# Shaping an antibody against ribosomal protein uL29c

Target, the large ribosomal subunit protein uL29c: MSLPKIDEITMLSKSELEDEIFNVKKELFRLRLRRGTKQSFKSHQLKHSKHRLAQLLMIKNRDI

Starting antibody Fv: VH: QVQLKESGPGLVAPSQSLSITCTVSGFSLDEYAMSWIRQPPGKGLEWLGVISFQGLKYYNSAFLSRLSISKDNSKSQVFLKMNSLQTDDTAIYYCVRHELRVALVWGAGTTVTVSS VL: DVLMTQTPLSLPVSLGDQASISCRSSQSLIDSYGYTLLEWYLQKPGQSPQLLIYKGTNLASGVPDRFSGSGSGTDFTLKINRVEAEDLGLYYCFQFLSAPWTFGGGTKLEIK

Structure prediction before any mutation:
């Protein structure tokens, strides 16, 4: 299993990057709710989403 | 009314450098990533590299040692420079805008001939 | 690098025929979100490539519904239900999953 590479992020538009950050934050919130309430939960999904968010925030903040 | 227009030298001698300018309109370069793609005569398409909306660059490793991509957001221009040209660098060169992760908006292309 | 193998290299047809073009990738084109990052382009003579199909199966805006894309993972097909004169040109598949992003070798659709 591989996490998305940095080269896959370099083609994003500004609005796509912001949308992706929002979507990953939403997925992290959803995964935390599932962990706390019911349902099968794969811990690697949480780790993968946290790593993805870190990559996206690094790109967003690069020039400022 | 998105437009991308490449302007290059047409004819270049072997071992010289290629410089191509892509002038864009209808969108801002600080919002979209841009790529260069080329098409040698009678051959398929080759992706050369990308510059992100923030200026982060990523190049095809086959061209890494001799390729440079840059831009000037205020002039709405993206630049391609390629050193040490050989005859097999003869191609149509396209600038393209990345859109929605998977879509490309293509320029008209400019033909560059490297004559021996 | 992801190798894109496209067949046939040349496809002569009569107007009104169905045409089918195959593309095979050397690795799966499914991204971490489950999307298939494969596109089909048509390059008409003297023009830059134009998008026909994105994400493997989705018709691009303004493209006639006689075009369709299918397949999964590593094997993909573009079909033209009823070929028209305006459809001739070079067809390319393109993977957008892993840099360097690569194209198939092309298929020339020729009207006899």
């Amino acid at each position: 299993m591989s996490l998305p590479k940095i080269d896959e992020i370099t083609m994003l538009s500004k609005s796509e990057l912001e949308d992706e950050i929002f979507n990953v934050k939403k997925e992290l919130f959803r995964l935390r709710l599932r962990r706390g309430t019911k349902q099968s939960f794969k811990s690697h999904q949480l780790k993968h989403s946290k790593h993805r968010l870190a990559q996206l925030l690094m790109i967003k903040n690069r020039d400022i | 009314q998105v437009q991308l227009k490449e302007s290059g030298p047409g004819l270049v001698a072997p071992s010289q450098s290629l410089s191509i300018t892509c002038t864009v309109s209808g969108f801002s370069l600080d919002e979209y990533a841009m790529s260069w793609i080329r098409q040698p005569p009678g051959k398929g398409l080759e992706w050369l590299g990308v510059i992100s909306f923030q200026g982060l660059k990523y190049y095809n490793s086959a061209f890494l040692s001799r390729l440079s991509i840059s831009k000037d957001n205020s002039k709405s221009q993206v630049f391609l420079k390629m050193n040490s040209l050989q005859t097999d660098d003869t191609a149509i060169y396209y600038c393209v805008r990345h859109e929605l992760r998977v879509a490309l908006v293509w320029g008209a292309g400019t033909t560059v001939t490297v004559s021996s | 690098d992801v190798l894109m193998t496209q067949t046939p290299l040349s496809l002569p047809v009569s107007l009104g025929d169905q045409a089918s073009i195959s593309c095979r990738s050397s690795q799966s084109l499914i991204d971490s979100y489950g999307y298939t990052l494969l596109e089909w382009y048509l390059q008409k003579p003297g023009q830059s490539p134009q998008l026909l199909i994105y994400k493997g199966t989705n018709l691009a805006s303004g493209v006639p519904d006689r075009f369709s894309g299918s397949g999964s993972g590593t094997d993909f097909t573009l079909k033209i239900n009823r070929v028209e004169a305006e459809d001739l040109g070079l067809y390319y598949c393109f993977q957008f999953l892993s840099a360097p992003w690569t194209f198939g070798g092309g298929t020339k659709l020729e009207i006899k």

The site spans the target's helical residues D7 to M11 and K14 to E20, the linking L12 and S13, and nearby P4, K5 and several residues from R52 to I64. HC and LC denote the antibody's heavy and light chains, each numbered sequentially. Every structure and effect described here is computed, not measured.

Each round mutates the parent, the best design so far. The first parent has no reliable modelled position on the target, so its contacts are unknown.

## Round 1: HC Y32D

HC Y32D swaps an aromatic ring in CDR-H1 for a short acid. The target is predicted to be bound worse than by the parent. The variant also lacks a dependable pose, so contacts offer no explanation. The parent stays.

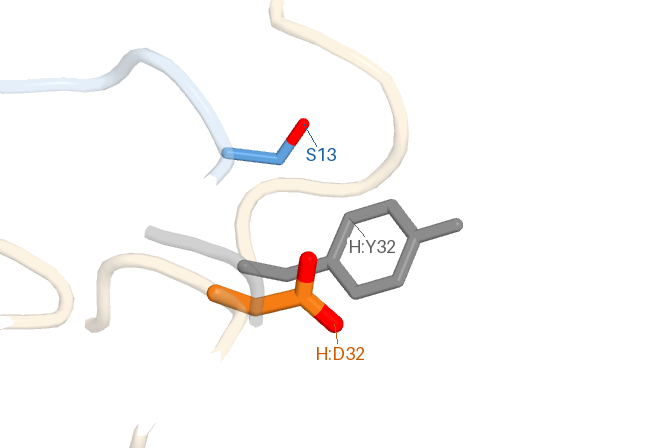
HC Y32D near target S13, with the old side chain gray, the new one orange and target residues blue. These views use one predicted model apiece and draw its polar contacts as dashes; the text follows the consensus of the predictions, so the two can differ.

## Round 2: HC V50Y

HC V50Y enlarges a small CDR-H2 side chain. The variant is predicted to perform on par with the parent. The tyrosine hydrogen-bonds to target T10 and lies against T10 and M11, but these contacts bring no clear advantage, and V50 stays.

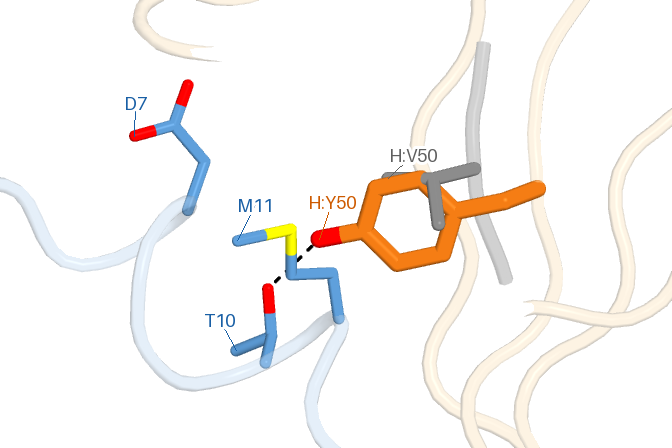
HC V50Y with target D7, T10 and M11.

## Round 3: LC Y33I and LC L97R

LC Y33I removes a ring from CDR-L1, while LC L97R adds positive charge to CDR-L3. Predicted affinity holds steady. LC I33 touches target R52. LC R97 forms a salt bridge with target E8 but also approaches the positive K5, so attraction and repulsion may cancel. Neither mutation is kept.

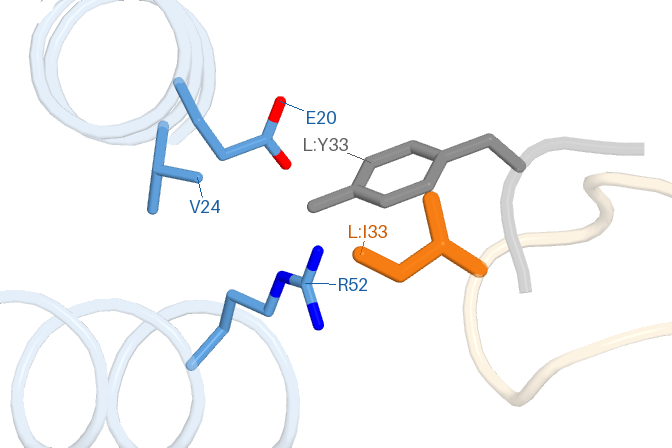
LC Y33I with target E20, V24 and R52.

## Round 4: HC L56N

HC L56N makes a hydrophobic CDR-H2 position polar. The target is expected to be bound about as well as by the parent. With the pose still uncertain, there are no contacts to interpret, and L56 stays.

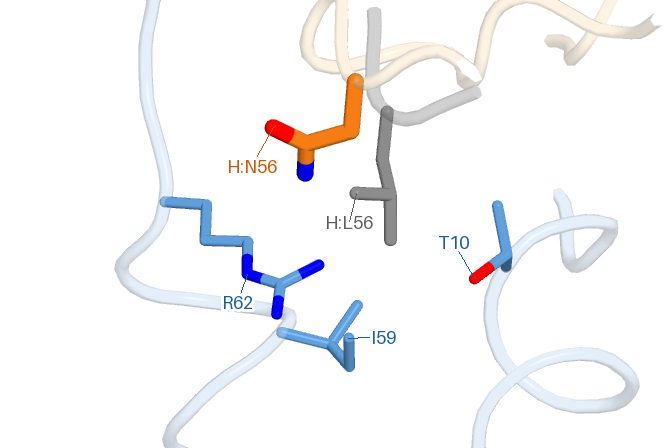
HC L56N with target T10, I59 and R62.

## Round 5: HC L100K and LC A99M

HC L100K puts a long, positive side chain in CDR-H3, and LC A99M lengthens a CDR-L3 residue. The variant performs better than the parent in the prediction and replaces it.

HC K100 rests against target L12 and makes a backbone hydrogen bond with E16, while LC M99 has no consistent contact. Lysine plausibly suits this acidic stretch, but the two mutations' contributions cannot be separated.

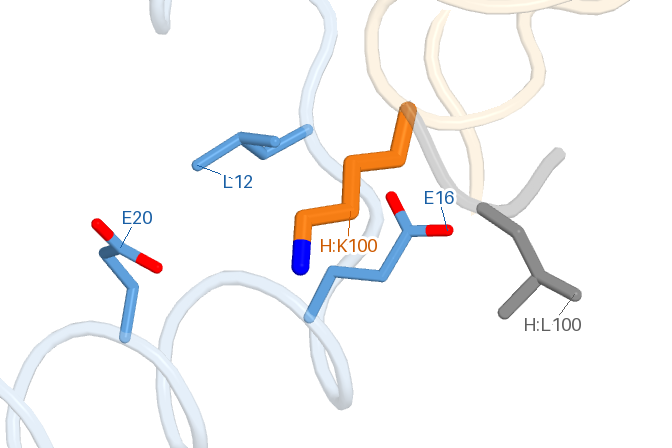
HC L100K with target L12, E16 and E20.

## Round 6: LC Y33F

LC Y33 hydrogen-bonds to target E20 and leans on R52; LC Y33F removes its hydroxyl. Predicted affinity improves, and the mutation is carried forward.

The phenylalanine contacts both E20 and R52 without the hydrogen bond. A buried hydroxyl must repay the cost of leaving water, and the plain ring may simply settle here more easily.

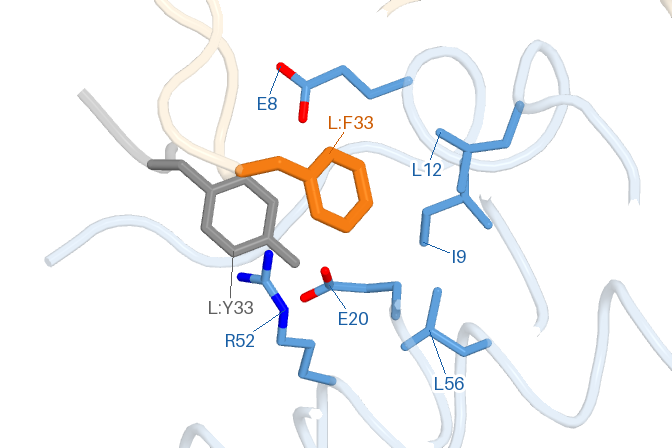
LC Y33F with target E8, I9, L12, E20, R52 and L56, the old binder overlaid on the new pose.

## Round 7: HC S52T and HC F53Y

In CDR-H2, HC S52 grazes target T10, and HC F53 lies across L12, S13, K14 and L17. Following S52T and F53Y, the target is predicted to be bound better than by the parent. Both are kept.

HC T52 now packs against T10, perhaps through its added methyl, while Y53 covers S13 and K14. HC R101 also gains a hydrogen bond to target S15, and LC F33 reaches E8. Either mutation could be responsible.

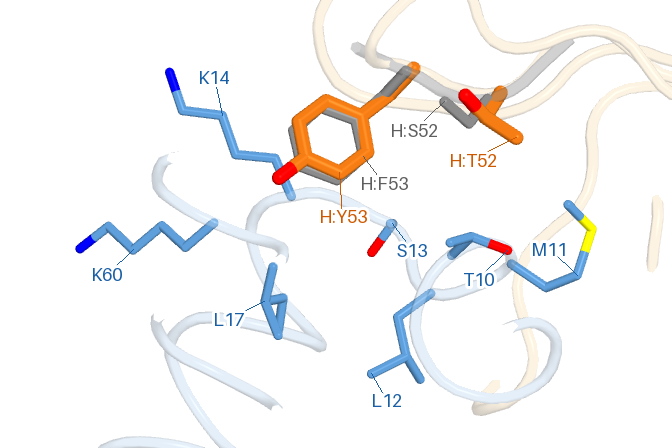
HC F53Y and S52T with target T10 to K14, L17 and K60.

## Round 8: HC Y53L and LC F33P

HC Y53L replaces the ring over target S13 and K14. LC F33P replaces the one nestled among target P4, E8, I9, L12, E20, R52 and L56. The variant is predicted to perform far worse, so the parent stays.

No reliable pose survives. Both rings' broad surfaces are gone, and proline may also distort CDR-L1, but the blame cannot be divided.

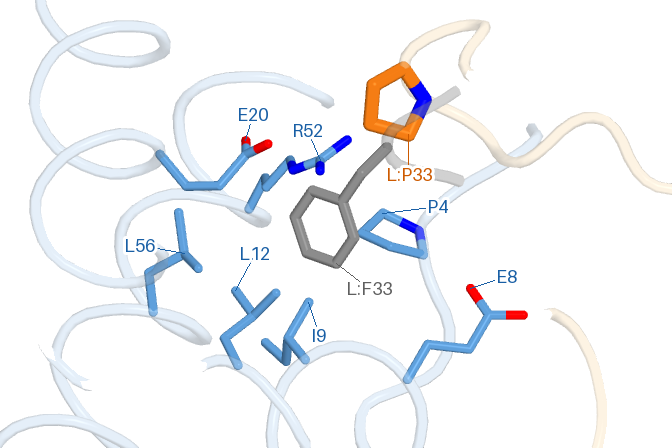
LC F33P with target P4, E8, I9, L12, E20, R52 and L56.

## Round 9: HC Y53F and HC E99F

HC Y53F restores the original ring over target S13 and K14. HC E99F replaces a CDR-H3 acid that hydrogen-bonds to S13 and sits against the like-charged E16. Predicted affinity declines, and neither is kept.

The pose shifts. HC F53 adds contact with target L17, but F99 touches only E16, and HC K100 loses a hydrogen bond to the target E8 backbone. Lost polar contacts may outweigh the relief of repulsion, though neither mutation is tested alone.

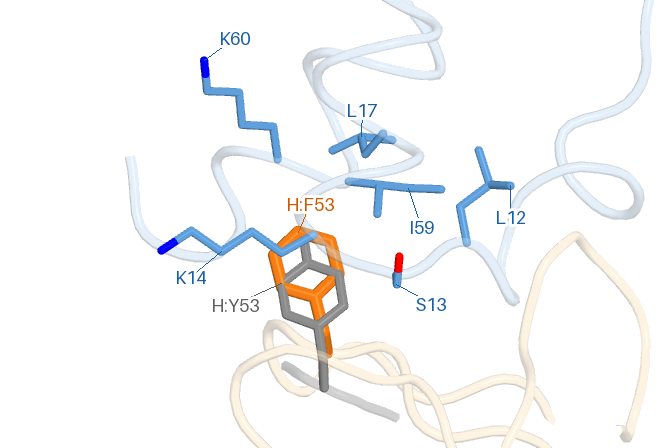
HC Y53F with target L12, S13, K14, L17, I59 and K60.

## Round 10: LC D31E

LC D31, in CDR-L1, touches target E8; D31E lengthens it by one carbon. The target is predicted to be bound worse than by the parent, which stays.

The longer acid brings its charge close to E8, and repulsion may drive the accompanying shift in pose. HC E99 loses its hydrogen bond to target S13, and HC V50 leaves M11.

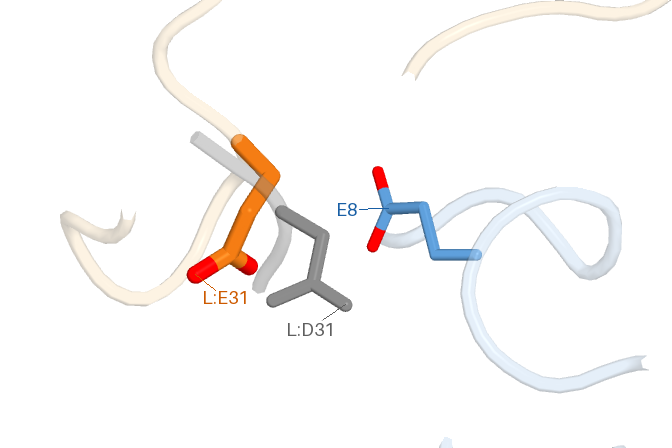
LC D31E with target E8, the old binder overlaid on the new pose.

## Round 11: HC H98L

HC H98L changes a CDR-H3 residue with no lasting target contact. The variant is predicted to outperform the parent and takes its place.

The leucine makes no steady contact either. Elsewhere, HC Y53 reaches target L17, HC Y58 touches D7 and hydrogen-bonds to T10, and LC D31 and S32 lose contacts with E8. The effect is probably indirect, through the seating of the loops.

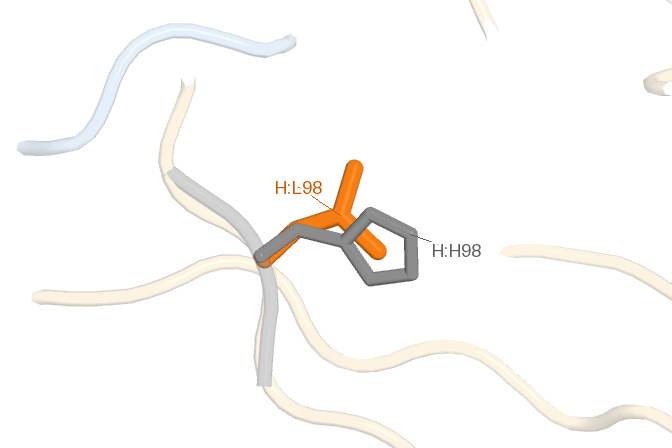
HC H98L, with no target residue close enough to draw.

## Round 12: LC Y35K and LC F96L

LC Y35, in CDR-L1, only brushes target L12, and LC F96, in CDR-L3, has no stable contact. With Y35K and F96L, predicted affinity falls sharply, and both are discarded.

Neither new residue engages the target, yet HC T52 and L56 lose target T10, and HC Q54 loses its hydrogen bond to the K60 backbone. One or both rings may support the binding surface from within.

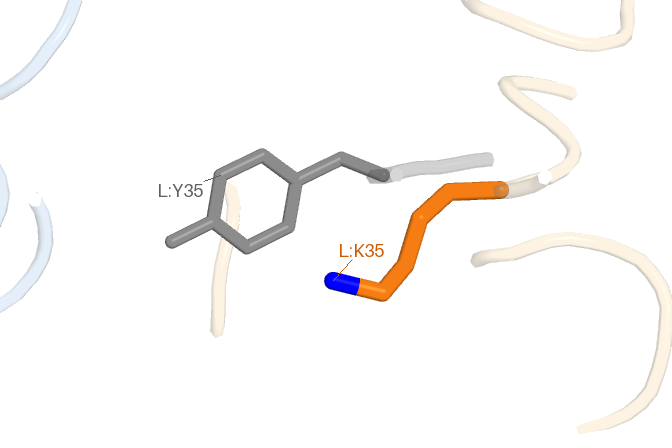
LC Y35K, with the old binder overlaid on the new pose and no target residue close enough to draw.

## Round 13: HC D30T

HC D30T removes a CDR-H1 charge that just skims target K14. The target is expected to be bound about as well as by the parent. Threonine also skims K14, and HC Q54 picks up target I64. The position seems peripheral, and D30 stays.

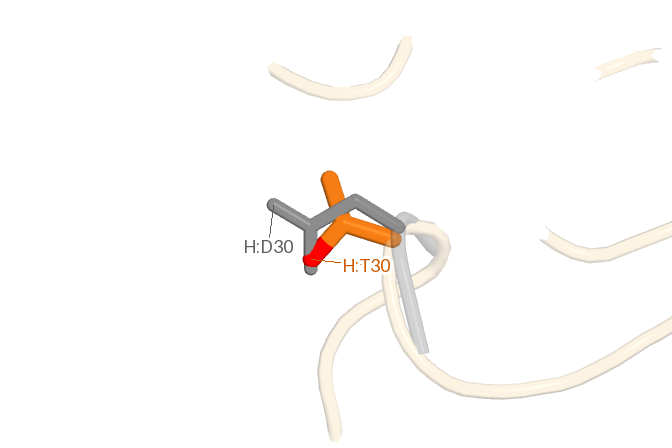
HC D30T, with no target residue close enough to draw.

## Round 14: HC L56I and HC R101S

HC L56I reshapes a side chain touching target T10 and I64. HC R101S shortens a CDR-H3 arginine that hydrogen-bonds to target S15 and forms salt bridges with E16 and D19. The variant performs far worse in the prediction and is dropped.

HC I56 now touches target R62 instead. S101 hydrogen-bonds to E16 but offers no salt bridges. Their loss is a plausible cause, though this round alone cannot establish it.

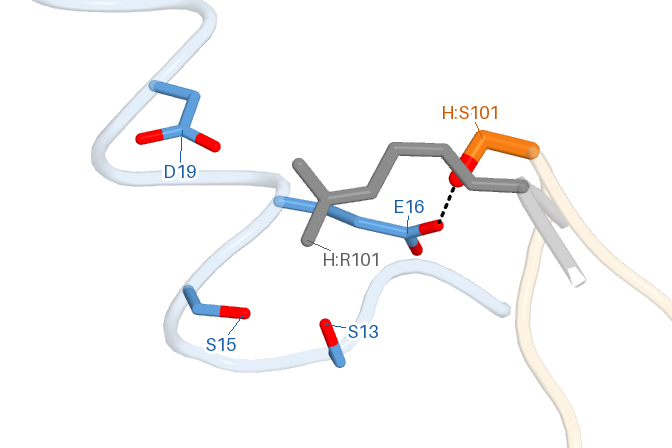
HC R101S with target S13, S15, E16 and D19.

## Round 15: HC A33H

HC A33H enlarges a CDR-H1 residue in faint contact with target M11. Predicted affinity declines, and A33 stays.

The histidine hydrogen-bonds to the backbone of target T10, M11 and L12. However, HC Y32 loses S13, T52 loses T10, and Y53 loses L17. The added bulk appears to win its contacts at its neighbours' expense.

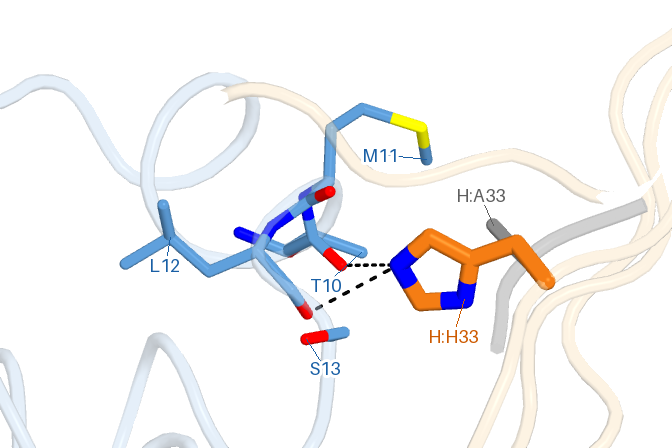
HC A33H with target T10, M11, L12 and S13.

## Round 16: HC L56I

HC L56I returns alone, again replacing the leucine against target T10 and I64. The target is predicted to be bound about as well as by the parent, which stays.

Isoleucine keeps both contacts and adds target R62. This tolerance points to HC R101S as the main cause of the drop in round 14.

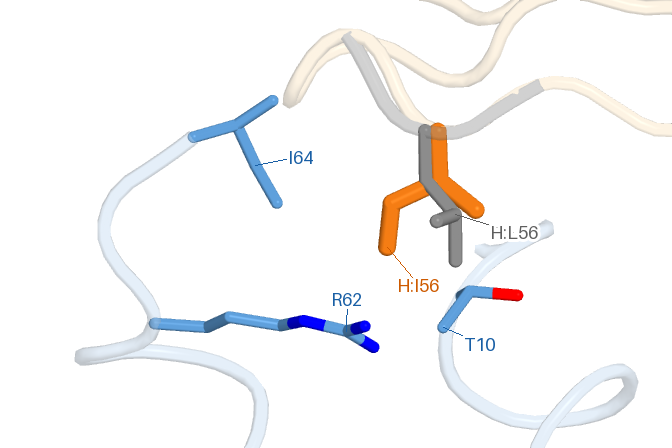
HC L56I with target T10, R62 and I64.

## The resulting design

The best design comes from round 11 and carries HC S52T, F53Y, H98L and L100K with LC Y33F and A99M. It is predicted to bind far better than the start, with moderate confidence in the modelled interface.

Its sequence: VH: QVQLKESGPGLVAPSQSLSITCTVSGFSLDEYAMSWIRQPPGKGLEWLGVITYQGLKYYNSAFLSRLSISKDNSKSQVFLKMNSLQTDDTAIYYCVRLEKRVALVWGAGTTVTVSS VL: DVLMTQTPLSLPVSLGDQASISCRSSQSLIDSFGYTLLEWYLQKPGQSPQLLIYKGTNLASGVPDRFSGSGSGTDFTLKINRVEAEDLGLYYCFQFLSMPWTFGGGTKLEIK

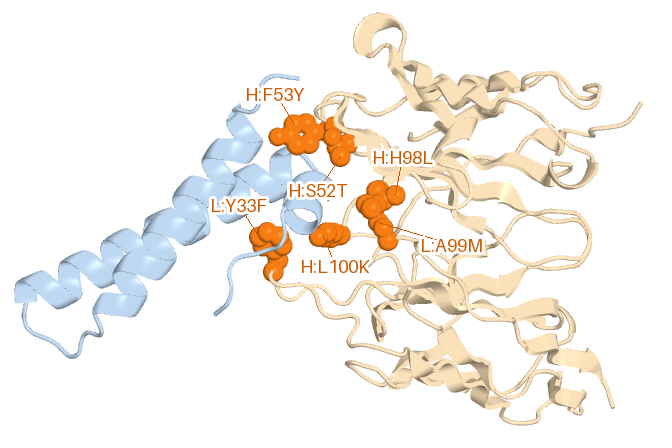
The final complex, with the target pale blue, the binder pale orange and side chains that differ from the start as orange spheres.

## What this target wants

The predictions favor positive charge in CDR-H3, above all HC R101 facing target E16 and D19. Beside it, HC K100 lies on target L12 and bonds to the E8 backbone, while HC E99 hydrogen-bonds to S13.

They also favor rings on either side: phenylalanine over tyrosine at LC 33, against target P4, I9, L12 and L56, and HC Y53 across S13, K14 and L17. Target T10 is met by HC T52, Y58 and a leucine or isoleucine at HC 56. Target M11 is enclosed by HC V50 and Y58 with LC M99 and W101. Away from the contacts, leucine is preferred to histidine at HC 98.

The predictions argue against shortening HC R101, extending an acid toward target E8, and crowding HC 33. They also disfavor removing the rings at HC 53 and LC 33 together, or at LC 35 and LC 96 together, even though the latter pair hardly meets the target.